Mutating a nanobody against an archaeal nickel-type superoxide dismutase maturation protease

The site on this archaeal protease posed a mixed chemical problem. Leucine, valine and isoleucine side chains, which favor burial, lay among charged groups and backbone atoms that need polar partners once water is displaced. A binder had to accommodate both across strands, loops and a short helical stretch. All structures and outcomes described here were predicted by a model, and none was measured in an experiment.

Target sequence, possibly one domain of the protein: MSEDSGDTCLVRINGDSMWPTLRDGDEVECDLGAYEKAPPKVGEIVLSIHPLKSSVRVVKRVTRMNEKGQAILEGDNPDPLATTDSHAFGPVSIHLILGRIVTLDEE

Starting nanobody, 117 residues: EVQLVESGGGLVQPGGSLRLSCAASGGLSSNYVMGWFRQAPGKEREFVAAIIVKYQRAAYADSVKGRFTISADNSKNTAYLQMNSLKPEDTAVYYCAKENFVVDDDWGQGTLVTVSS

Predicted starting complex, target first:
Amino acid sequence: MSEDSGDTCLVRINGDSMWPTLRDGDEVECDLGAYEKAPPKVGEIVLSIHPLKSSVRVVKRVTRMNEKGQAILEGDNPDPLATTDSHAFGPVSIHLILGRIVTLDEE
Amino acid sequence: EVQLVESGGGLVQPGGSLRLSCAASGGLSSNYVMGWFRQAPGKEREFVAAIIVKYQRAAYADSVKGRFTISADNSKNTAYLQMNSLKPEDTAVYYCAKENFVVDDDWGQGTLVTVSS
């Protein structure tokens, strides 16, 4: 089994915030180099540092970029009880975004 | 298992500088993220800085940007936090962490930084 493919790392999804795109327990690759030369784009799923909680990382979709260049991150799951996102923690500065989640289910 | 050892904390006057070190040992991958976090009394732990070691790409909390610099020496598995222009609000226990993303993060025991006149 490969734990490292050079530019990527493995990320395990915990919880249902990205359901049905990503499910609890999924292991997906994160491209830590994706944003070396360009900012995140709307529609991409990102691994980000949670701006308010030190021990938390979030995997969410960029749904919008605001006028200050910050990303609005939201979960795909329509159930509001399954998601804590930018409605709760606000916009995220792009320098807190660690990488892009590589998924076959991009829609 | 990864073991993290922080060092470099202490007492410093406002406007002063400190350099923290975090030495990592154990099973490290070739592409990983090291971070610094801090916890002030009565507050939740907060993000300070992180570095994607392969690319030397750093991220900073807004409160420290321009004053703190994170760096890493991958050959020594060591991350550093250079803290300049320290303010009393920077007083906290500083923790380093190795981000694992598949399993729980590895955390150090913390090093106390006190900024006081």

Residues are numbered sequentially along each chain, without an antibody numbering scheme. The nanobody's three binding loops are called CDR1, CDR2 and CDR3. A script chose the mutations, and each trial was built on and compared with the best design so far, called the working design.

Trial 1. Lys54Pro/Tyr55Lys altered adjacent residues in the binder's CDR2. Lys54 had formed a salt bridge with target Asp7, while Tyr55 had hydrogen-bonded to the same aspartate and rested against target Leu32, Gly33 and Glu36. The change seemed to hurt predicted binding badly, and no reliable pose emerged. Proline removed a charge and restricted the backbone, and lysine lacked the flat ring of tyrosine. Either could have been responsible, and the starting design was retained.

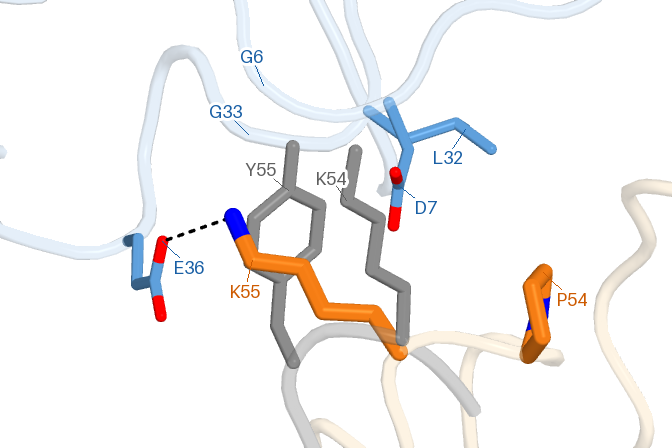
Lys54Pro/Tyr55Lys near target Asp7, Leu32, Gly33 and Glu36, with old side chains in gray, new ones in orange and target residues in blue. Each close-up shows one of several predicted models, with close polar atoms joined by dashes; the text follows the consensus of the predictions, so the two can differ.

Trial 2. Tyr55Lys/Glu99His paired the same tyrosine replacement with a mutation in CDR3, where binder Glu99 had formed a salt bridge with the target's Arg57. Predicted binding was greatly diminished in this mutant, which could not be placed on the target with confidence. Histidine, being mostly neutral, would be a poor substitute for a carboxylate facing arginine. With the tyrosine ring also gone, however, the cost could not be assigned to one position.

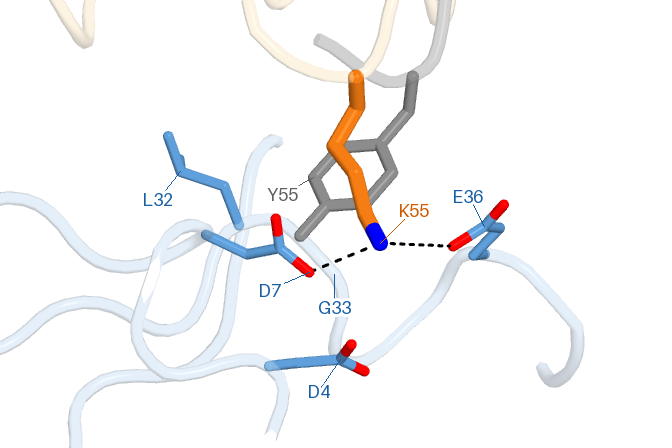
Tyr55Lys shown with target Asp7, Leu32, Gly33 and Glu36.

Trial 3. Tyr32Ala/Val102Thr changed one residue in CDR1 and one in CDR3. Binder Tyr32 had made no persistent contact with the target, whereas Val102 had packed against target Leu10 and Val11 and hydrogen-bonded through its backbone to Arg12. The binder bearing this pair outperformed the working design in the prediction and replaced it. Ala32 also stayed clear of the target, while Thr102 kept the valine's contacts and added packing against Arg12. Threonine has nearly the shape of valine, and its hydroxyl may have suited this partly polar strand, although removal of the tyrosine could also have contributed.

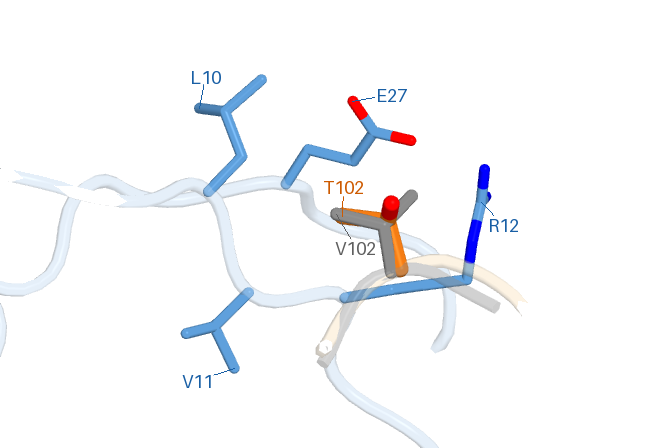
Val102Thr beside target Leu10, Val11, Arg12 and Glu27.

Trial 4. Asn31Gly/Arg57Phe replaced two polar binder residues. Asn31 in CDR1 had touched target Gly6 and hydrogen-bonded to the backbone of Thr8. The binder's Arg57, in CDR2, had hydrogen-bonded to the backbone of target Leu32, Ile97 and Leu98, and had both packed against and ion-paired with Glu36. In this variant the modelled hold on the target was far weaker, with no dependable arrangement of the complex. Phenylalanine could supply neither the charge nor the hydrogen-bond donors of arginine, which offered a likely explanation, though the loss of Asn31 was not tested separately.

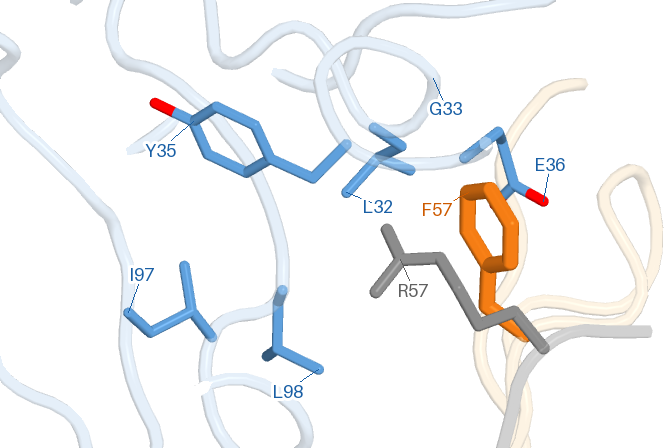
Arg57Phe near target Leu32, Glu36, Ile97 and Leu98, with the two designs superposed.

Trial 5. Tyr55Leu/Phe101Gln exchanged two aromatic residues of the binder. Tyr55 had spanned target Asp7 and the loop carrying Leu32. Phe101 in CDR3 had nestled against target Cys9, Val11, Leu47, Arg57 and Leu98, with a backbone-to-backbone hydrogen bond to Arg12. The pair appeared to impair predicted binding severely, leaving no trustworthy pose. Leucine could not reproduce the tyrosine's hydrogen bond, and glutamine offered a polar amide to a largely nonpolar pocket, so both mutations were plausible causes.

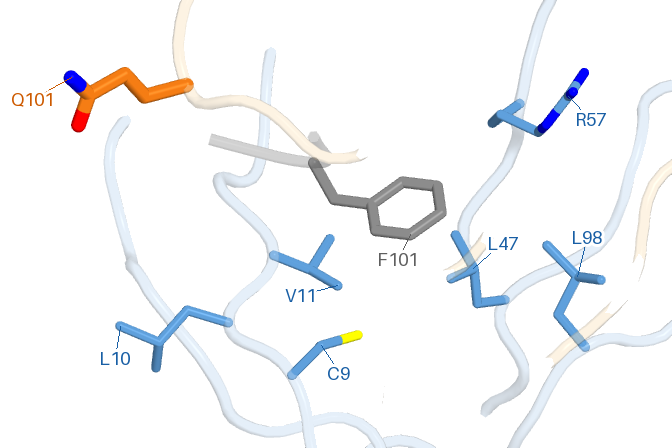
Phe101Gln among target Cys9, Val11, Leu47, Arg57 and Leu98, with the two designs superposed.

Trial 6. Val33Ile added a single methylene group to a CDR1 residue that had packed against target Leu32. Under this mutation the interface was computed to become weaker. Ile33 still touched Leu32, but binder Phe101 lost its contact with target Leu98. The extra bulk may have disturbed the neighboring packing, suggesting that valine already filled the available room. The working design kept Val33.

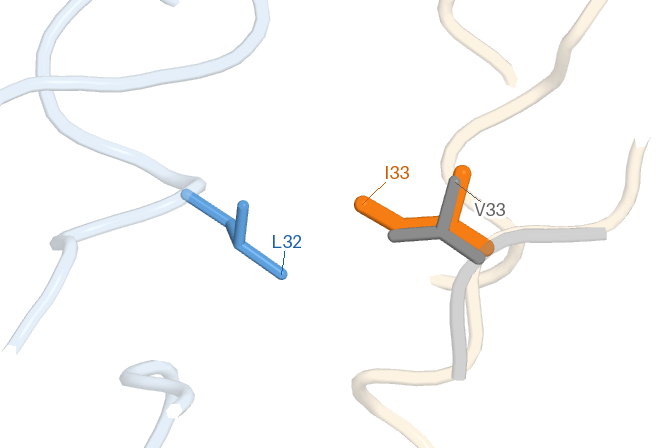
Val33Ile next to target Leu32.

Trial 7. Phe101Trp enlarged the binder ring that had occupied the pocket lined by target Cys9, Val11, Leu47, Arg57 and Leu98. The change seemed to hurt binding in the model and was not kept. Trp101 reached the same residues and preserved the backbone hydrogen bond to target Arg12, so the contacts did not explain the decline. The larger indole may simply have fitted less comfortably than the phenyl ring.

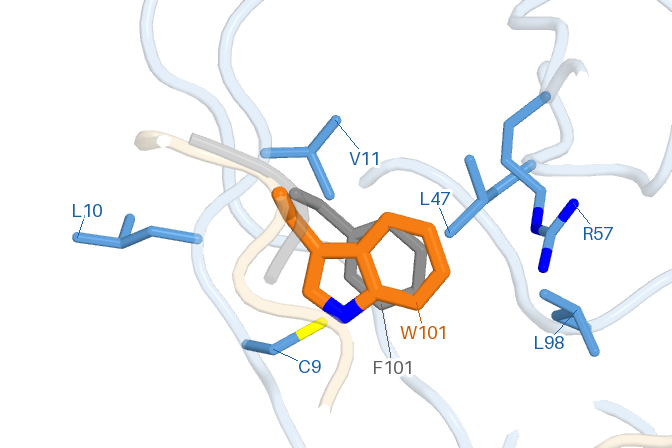
Phe101Trp among target Cys9, Val11, Leu47, Arg57 and Leu98.

Trial 8. Tyr55Lys/Ala58Gly acted on the binder's CDR2, where Tyr55 had contacted target Asp7, Leu32, Gly33 and Glu36, and Ala58 had only grazed target His95. Predicted binding fell steeply in this mutant, and its position on the target was uncertain. Lysine at 55 had now accompanied a large loss with three different partner mutations. This suggested that a positive charge near Asp7 and Glu36 could not make up for the tyrosine, although glycine might also have loosened the loop.

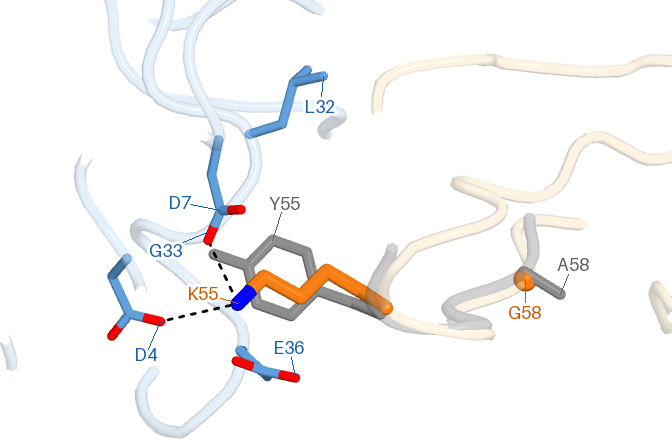
Tyr55Lys/Ala58Gly shown with target Asp7, Leu32, Gly33 and Glu36.

Trial 9. Ser30Asp/Phe101Trp combined the larger ring in the Phe101 pocket with an acidic residue in CDR1, where binder Ser30 had brushed target Gly6. The binder bearing both was predicted to underperform the working design. Asp30 made no lasting target contact, and Trp101 again reproduced the contacts of phenylalanine. Because tryptophan alone had already been unfavorable, the result said little about the aspartate, except that it did not rescue the variant.

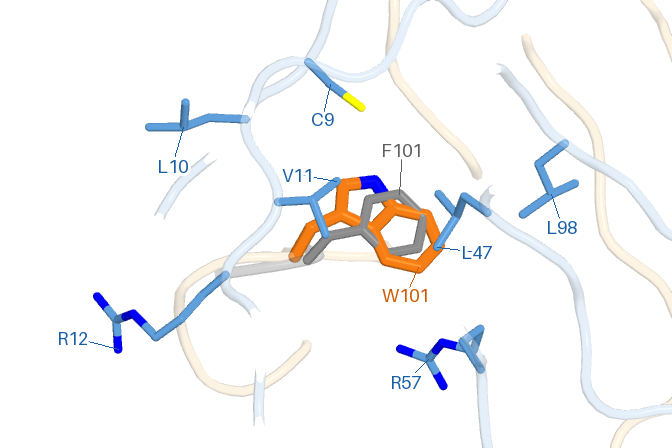
Phe101Trp with target Cys9, Val11, Arg12, Leu47 and Leu98.

Trial 10. Phe101Asp put a short, charged side chain in place of the binder ring that had packed against target Cys9, Val11, Leu47, Arg57 and Leu98. In this variant the computed hold on the target was much weaker, and no convincing pose was found. Aspartate could in principle pair with the target's Arg57, but it would leave the pocket underfilled and bring a charge among nonpolar groups. As a single mutation, it gave direct evidence for the importance of the side chain at 101.

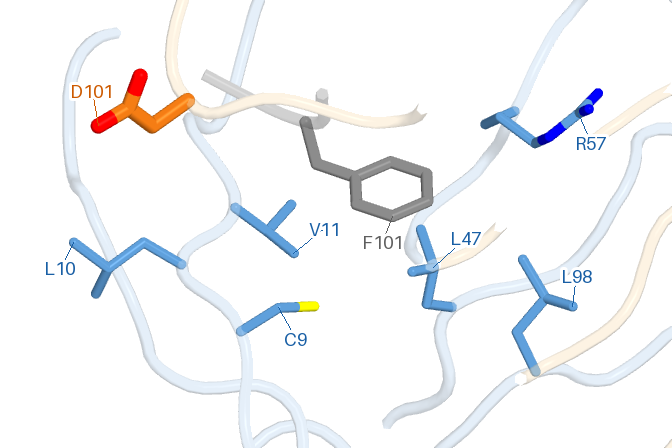
Phe101Asp near target Val11, Leu47, Arg57 and Leu98, with the two designs superposed.

Trial 11. Ser30Val/Ala59Thr introduced branched side chains into CDR1 and CDR2. Binder Ser30 had lightly touched target Gly6, and Ala59 had packed against target Leu96. The pair appeared to impair modelled binding and was set aside. Val30 had no stable contact, while Thr59 packed against target His95 and hydrogen-bonded to the backbone of His95 and Leu96. The binder's framework contacts also shifted: Phe37 moved from target Ser55 to Ser54, the backbone of Arg45 bonded to Ser54, and Phe47 reached Leu96. The new hydrogen bonds may have come at the price of a less favorable seating, but the two mutations were not separated.

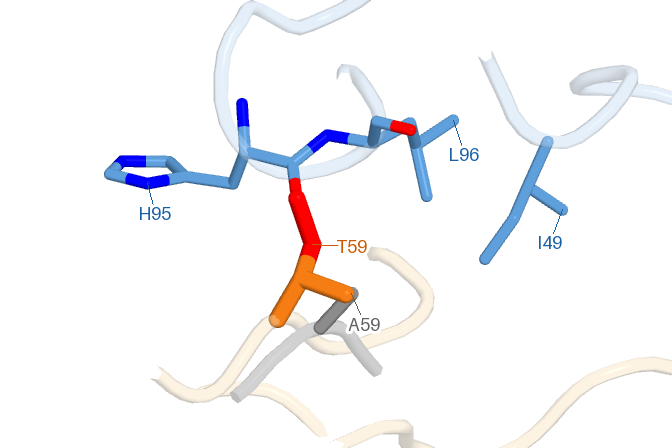
Ala59Thr beside target Ile49, His95 and Leu96.

Trial 12. Arg57Ile/Phe101Trp replaced the binder arginine that had linked target Glu36 with the backbone of Leu32, Ile97 and Leu98, together with the phenylalanine in the pocket at target Val11 and Leu47. Under these mutations the interface was predicted to become far weaker, and the complex had no well-defined pose. Tryptophan alone had cost less and had left the pose intact, so the additional damage probably came from Ile57. Like phenylalanine in trial 4, it had no side-chain donors to offer the target's backbone.

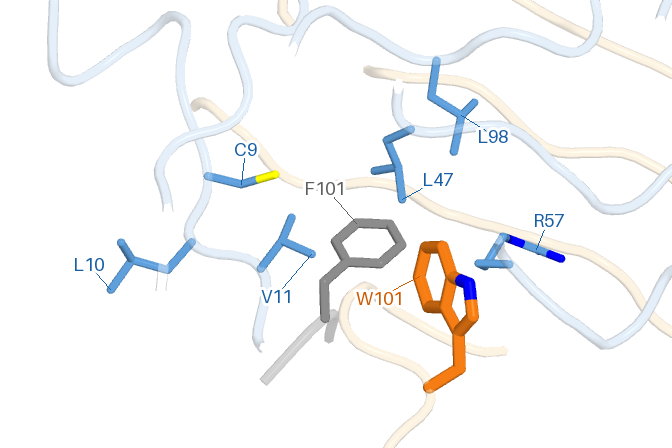
Phe101Trp near target Cys9, Val11, Leu47 and Leu98, with the two designs superposed.

Trial 13. Lys54Phe/Tyr55Trp placed larger aromatic residues in CDR2. Binder Lys54 had packed against target Gly6 and ion-paired with Asp7, while Tyr55 had hydrogen-bonded to Asp7 and covered Leu32, Gly33 and Glu36. The change seemed to hurt predicted binding, though a pose was retained. Phe54 lay against Gly6 and Asp7, and Trp55 against Asp7, Leu32, Gly33 and Glu36. Packing had thus survived while the salt bridge and hydrogen bond to Asp7 were lost, suggesting that this carboxylate needed polar partners as well as cover.

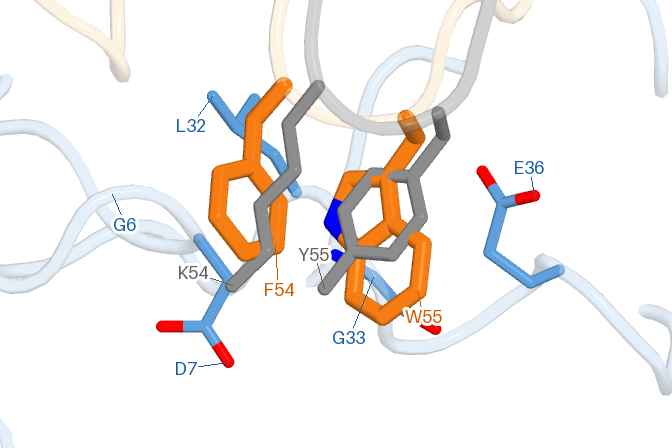
Lys54Phe/Tyr55Trp with target Gly6, Asp7, Leu32, Gly33 and Glu36.

Trial 14. Ala59Asp added a carboxylate to the CDR2 residue whose methyl group had rested on target Leu96. Computed binding was sharply diminished in the mutant, which could not be reliably positioned. A charge near target Ile49 and Leu96 would probably be costly to strip of water, and the larger side chain may also have crowded the helix. Together with trial 11, this pointed to a preference for a small, nonpolar residue at 59.

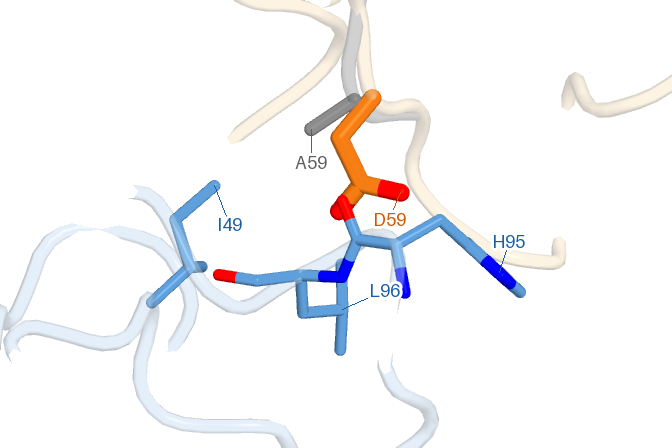
Ala59Asp near target Ile49, His95 and Leu96, with the two designs superposed.

Trial 15. Leu28Thr made a CDR1 residue smaller and more polar at a position that had no regular contact with the target. The binder bearing it was predicted to outperform the working design, and the mutation was carried forward. Thr28 made no regular contact either. Elsewhere, binder Lys54 gained packing against target Asp7, and Asn31 lost its hydrogen bond to the backbone of target Thr8. These shifts did not clearly account for the gain, which may have arisen indirectly through the conformation of CDR1.

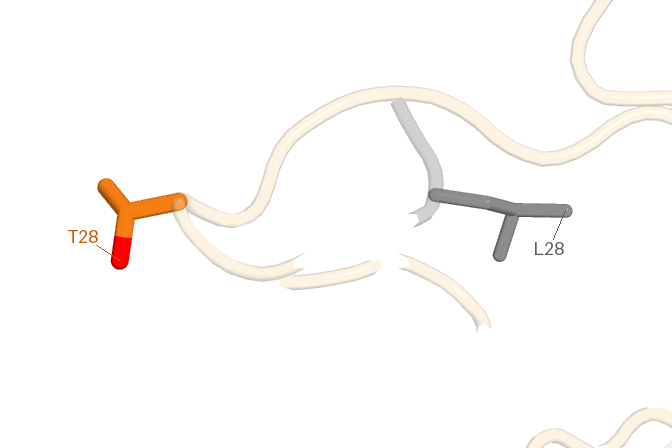
Leu28Thr with the two designs superposed and no target residue near enough to be drawn.

Trial 16. Ser30His/Gln56Gly changed CDR1 and CDR2. In the current working design, binder Ser30 had hydrogen-bonded to target Asp4 through both backbone and side chain, while Gln56 had no sustained contact. In this variant the modelled hold on the target was stronger, and it became the working design. His30 gave up the bonds to Asp4 and packed against target Ser5 and Gly6, and Gly56 remained out of contact. The ring may have offered a better surface to this loop than aspartate or valine had, or glycine may have eased the CDR2 turn. The trial could not distinguish these possibilities.

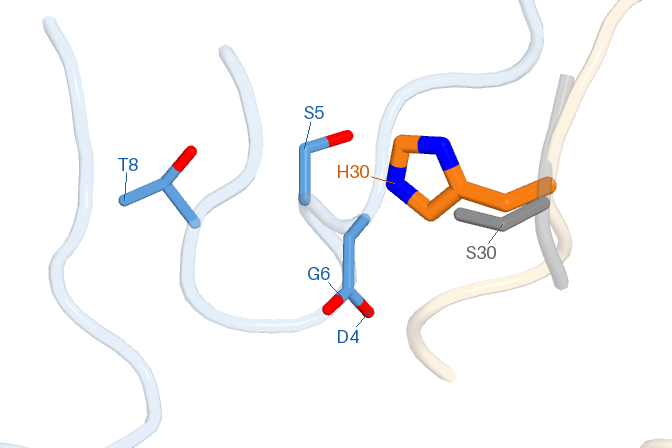
Ser30His beside target Asp4, Ser5, Gly6 and Thr8.

Trial 17. Tyr55Val/Ala59His altered two CDR2 residues of the binder. Tyr55 had kept its hydrogen bond to target Asp7 and its packing on Leu32, Gly33 and Glu36, while Ala59 had made glancing contact with target Ile49, His95 and Leu96. The pair appeared to impair predicted binding heavily and yielded no credible pose. Valine lacked the reach and hydroxyl of tyrosine, and histidine was probably too bulky beside the helix. Both readings agreed with earlier trials, and neither mutation was kept.

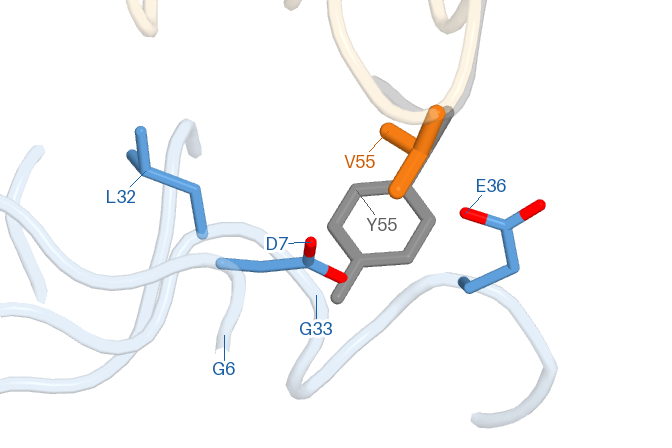
Tyr55Val near target Gly6, Asp7, Leu32, Gly33 and Glu36.

The best design overall was the one from trial 16, carrying Leu28Thr/Ser30His/Tyr32Ala/Gln56Gly/Val102Thr. It was predicted to bind far better than the starting nanobody, and its interface was modelled with confidence.

Final sequence: EVQLVESGGGLVQPGGSLRLSCAASGGTSHNAVMGWFRQAPGKEREFVAAIIVKYGRAAYADSVKGRFTISADNSKNTAYLQMNSLKPEDTAVYYCAKENFTVDDDWGQGTLVTVSS

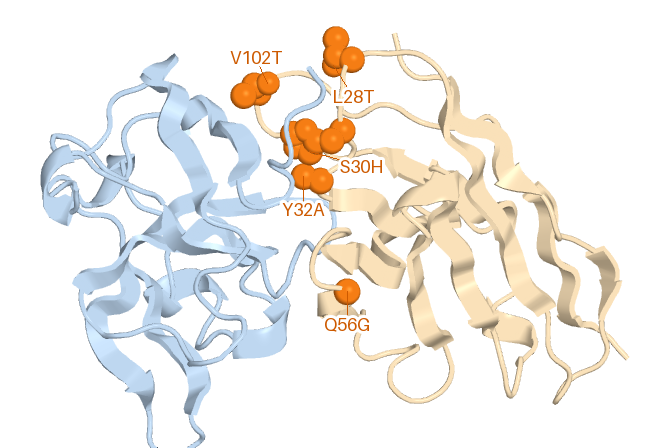
The whole final complex, with the target in pale blue, the binder in pale orange and side chains that differ from the start as orange spheres.

The predictions favored a binder that preserved three anchors. Phe101 filled the pocket around target Cys9, Val11, Leu47 and Leu98, where tryptophan was less suitable and aspartate much less so. The binder's Arg57 supplied a charge for target Glu36 and donors for the backbone of Leu32, Ile97 and Leu98. Tyr55 combined a ring for the loop at target Leu32 with a hydroxyl for Asp7, which Lys54 also engaged. The evidence for Arg57, Tyr55 and Lys54 came entirely from paired mutations.

Around these anchors, the favored design kept Glu99 opposite the target's Arg57, Ile52 against target Leu32 and Leu98, and framework Phe37, Arg45 and Phe47 along target Ile49, Ser54 and Ser55. Modelled gains came at the margins, in variants with Thr102 along the target strand, His30 on the target's amino-terminal loop, and smaller residues at the noncontacting binder positions 28, 32 and 56. The predictions argued against enlarging binder Val33 or Ala59, placing a negative charge at 59 or 101, removing the aromatic ring at 55, or trading the polar contacts at 54, 55 and 57 for packing alone.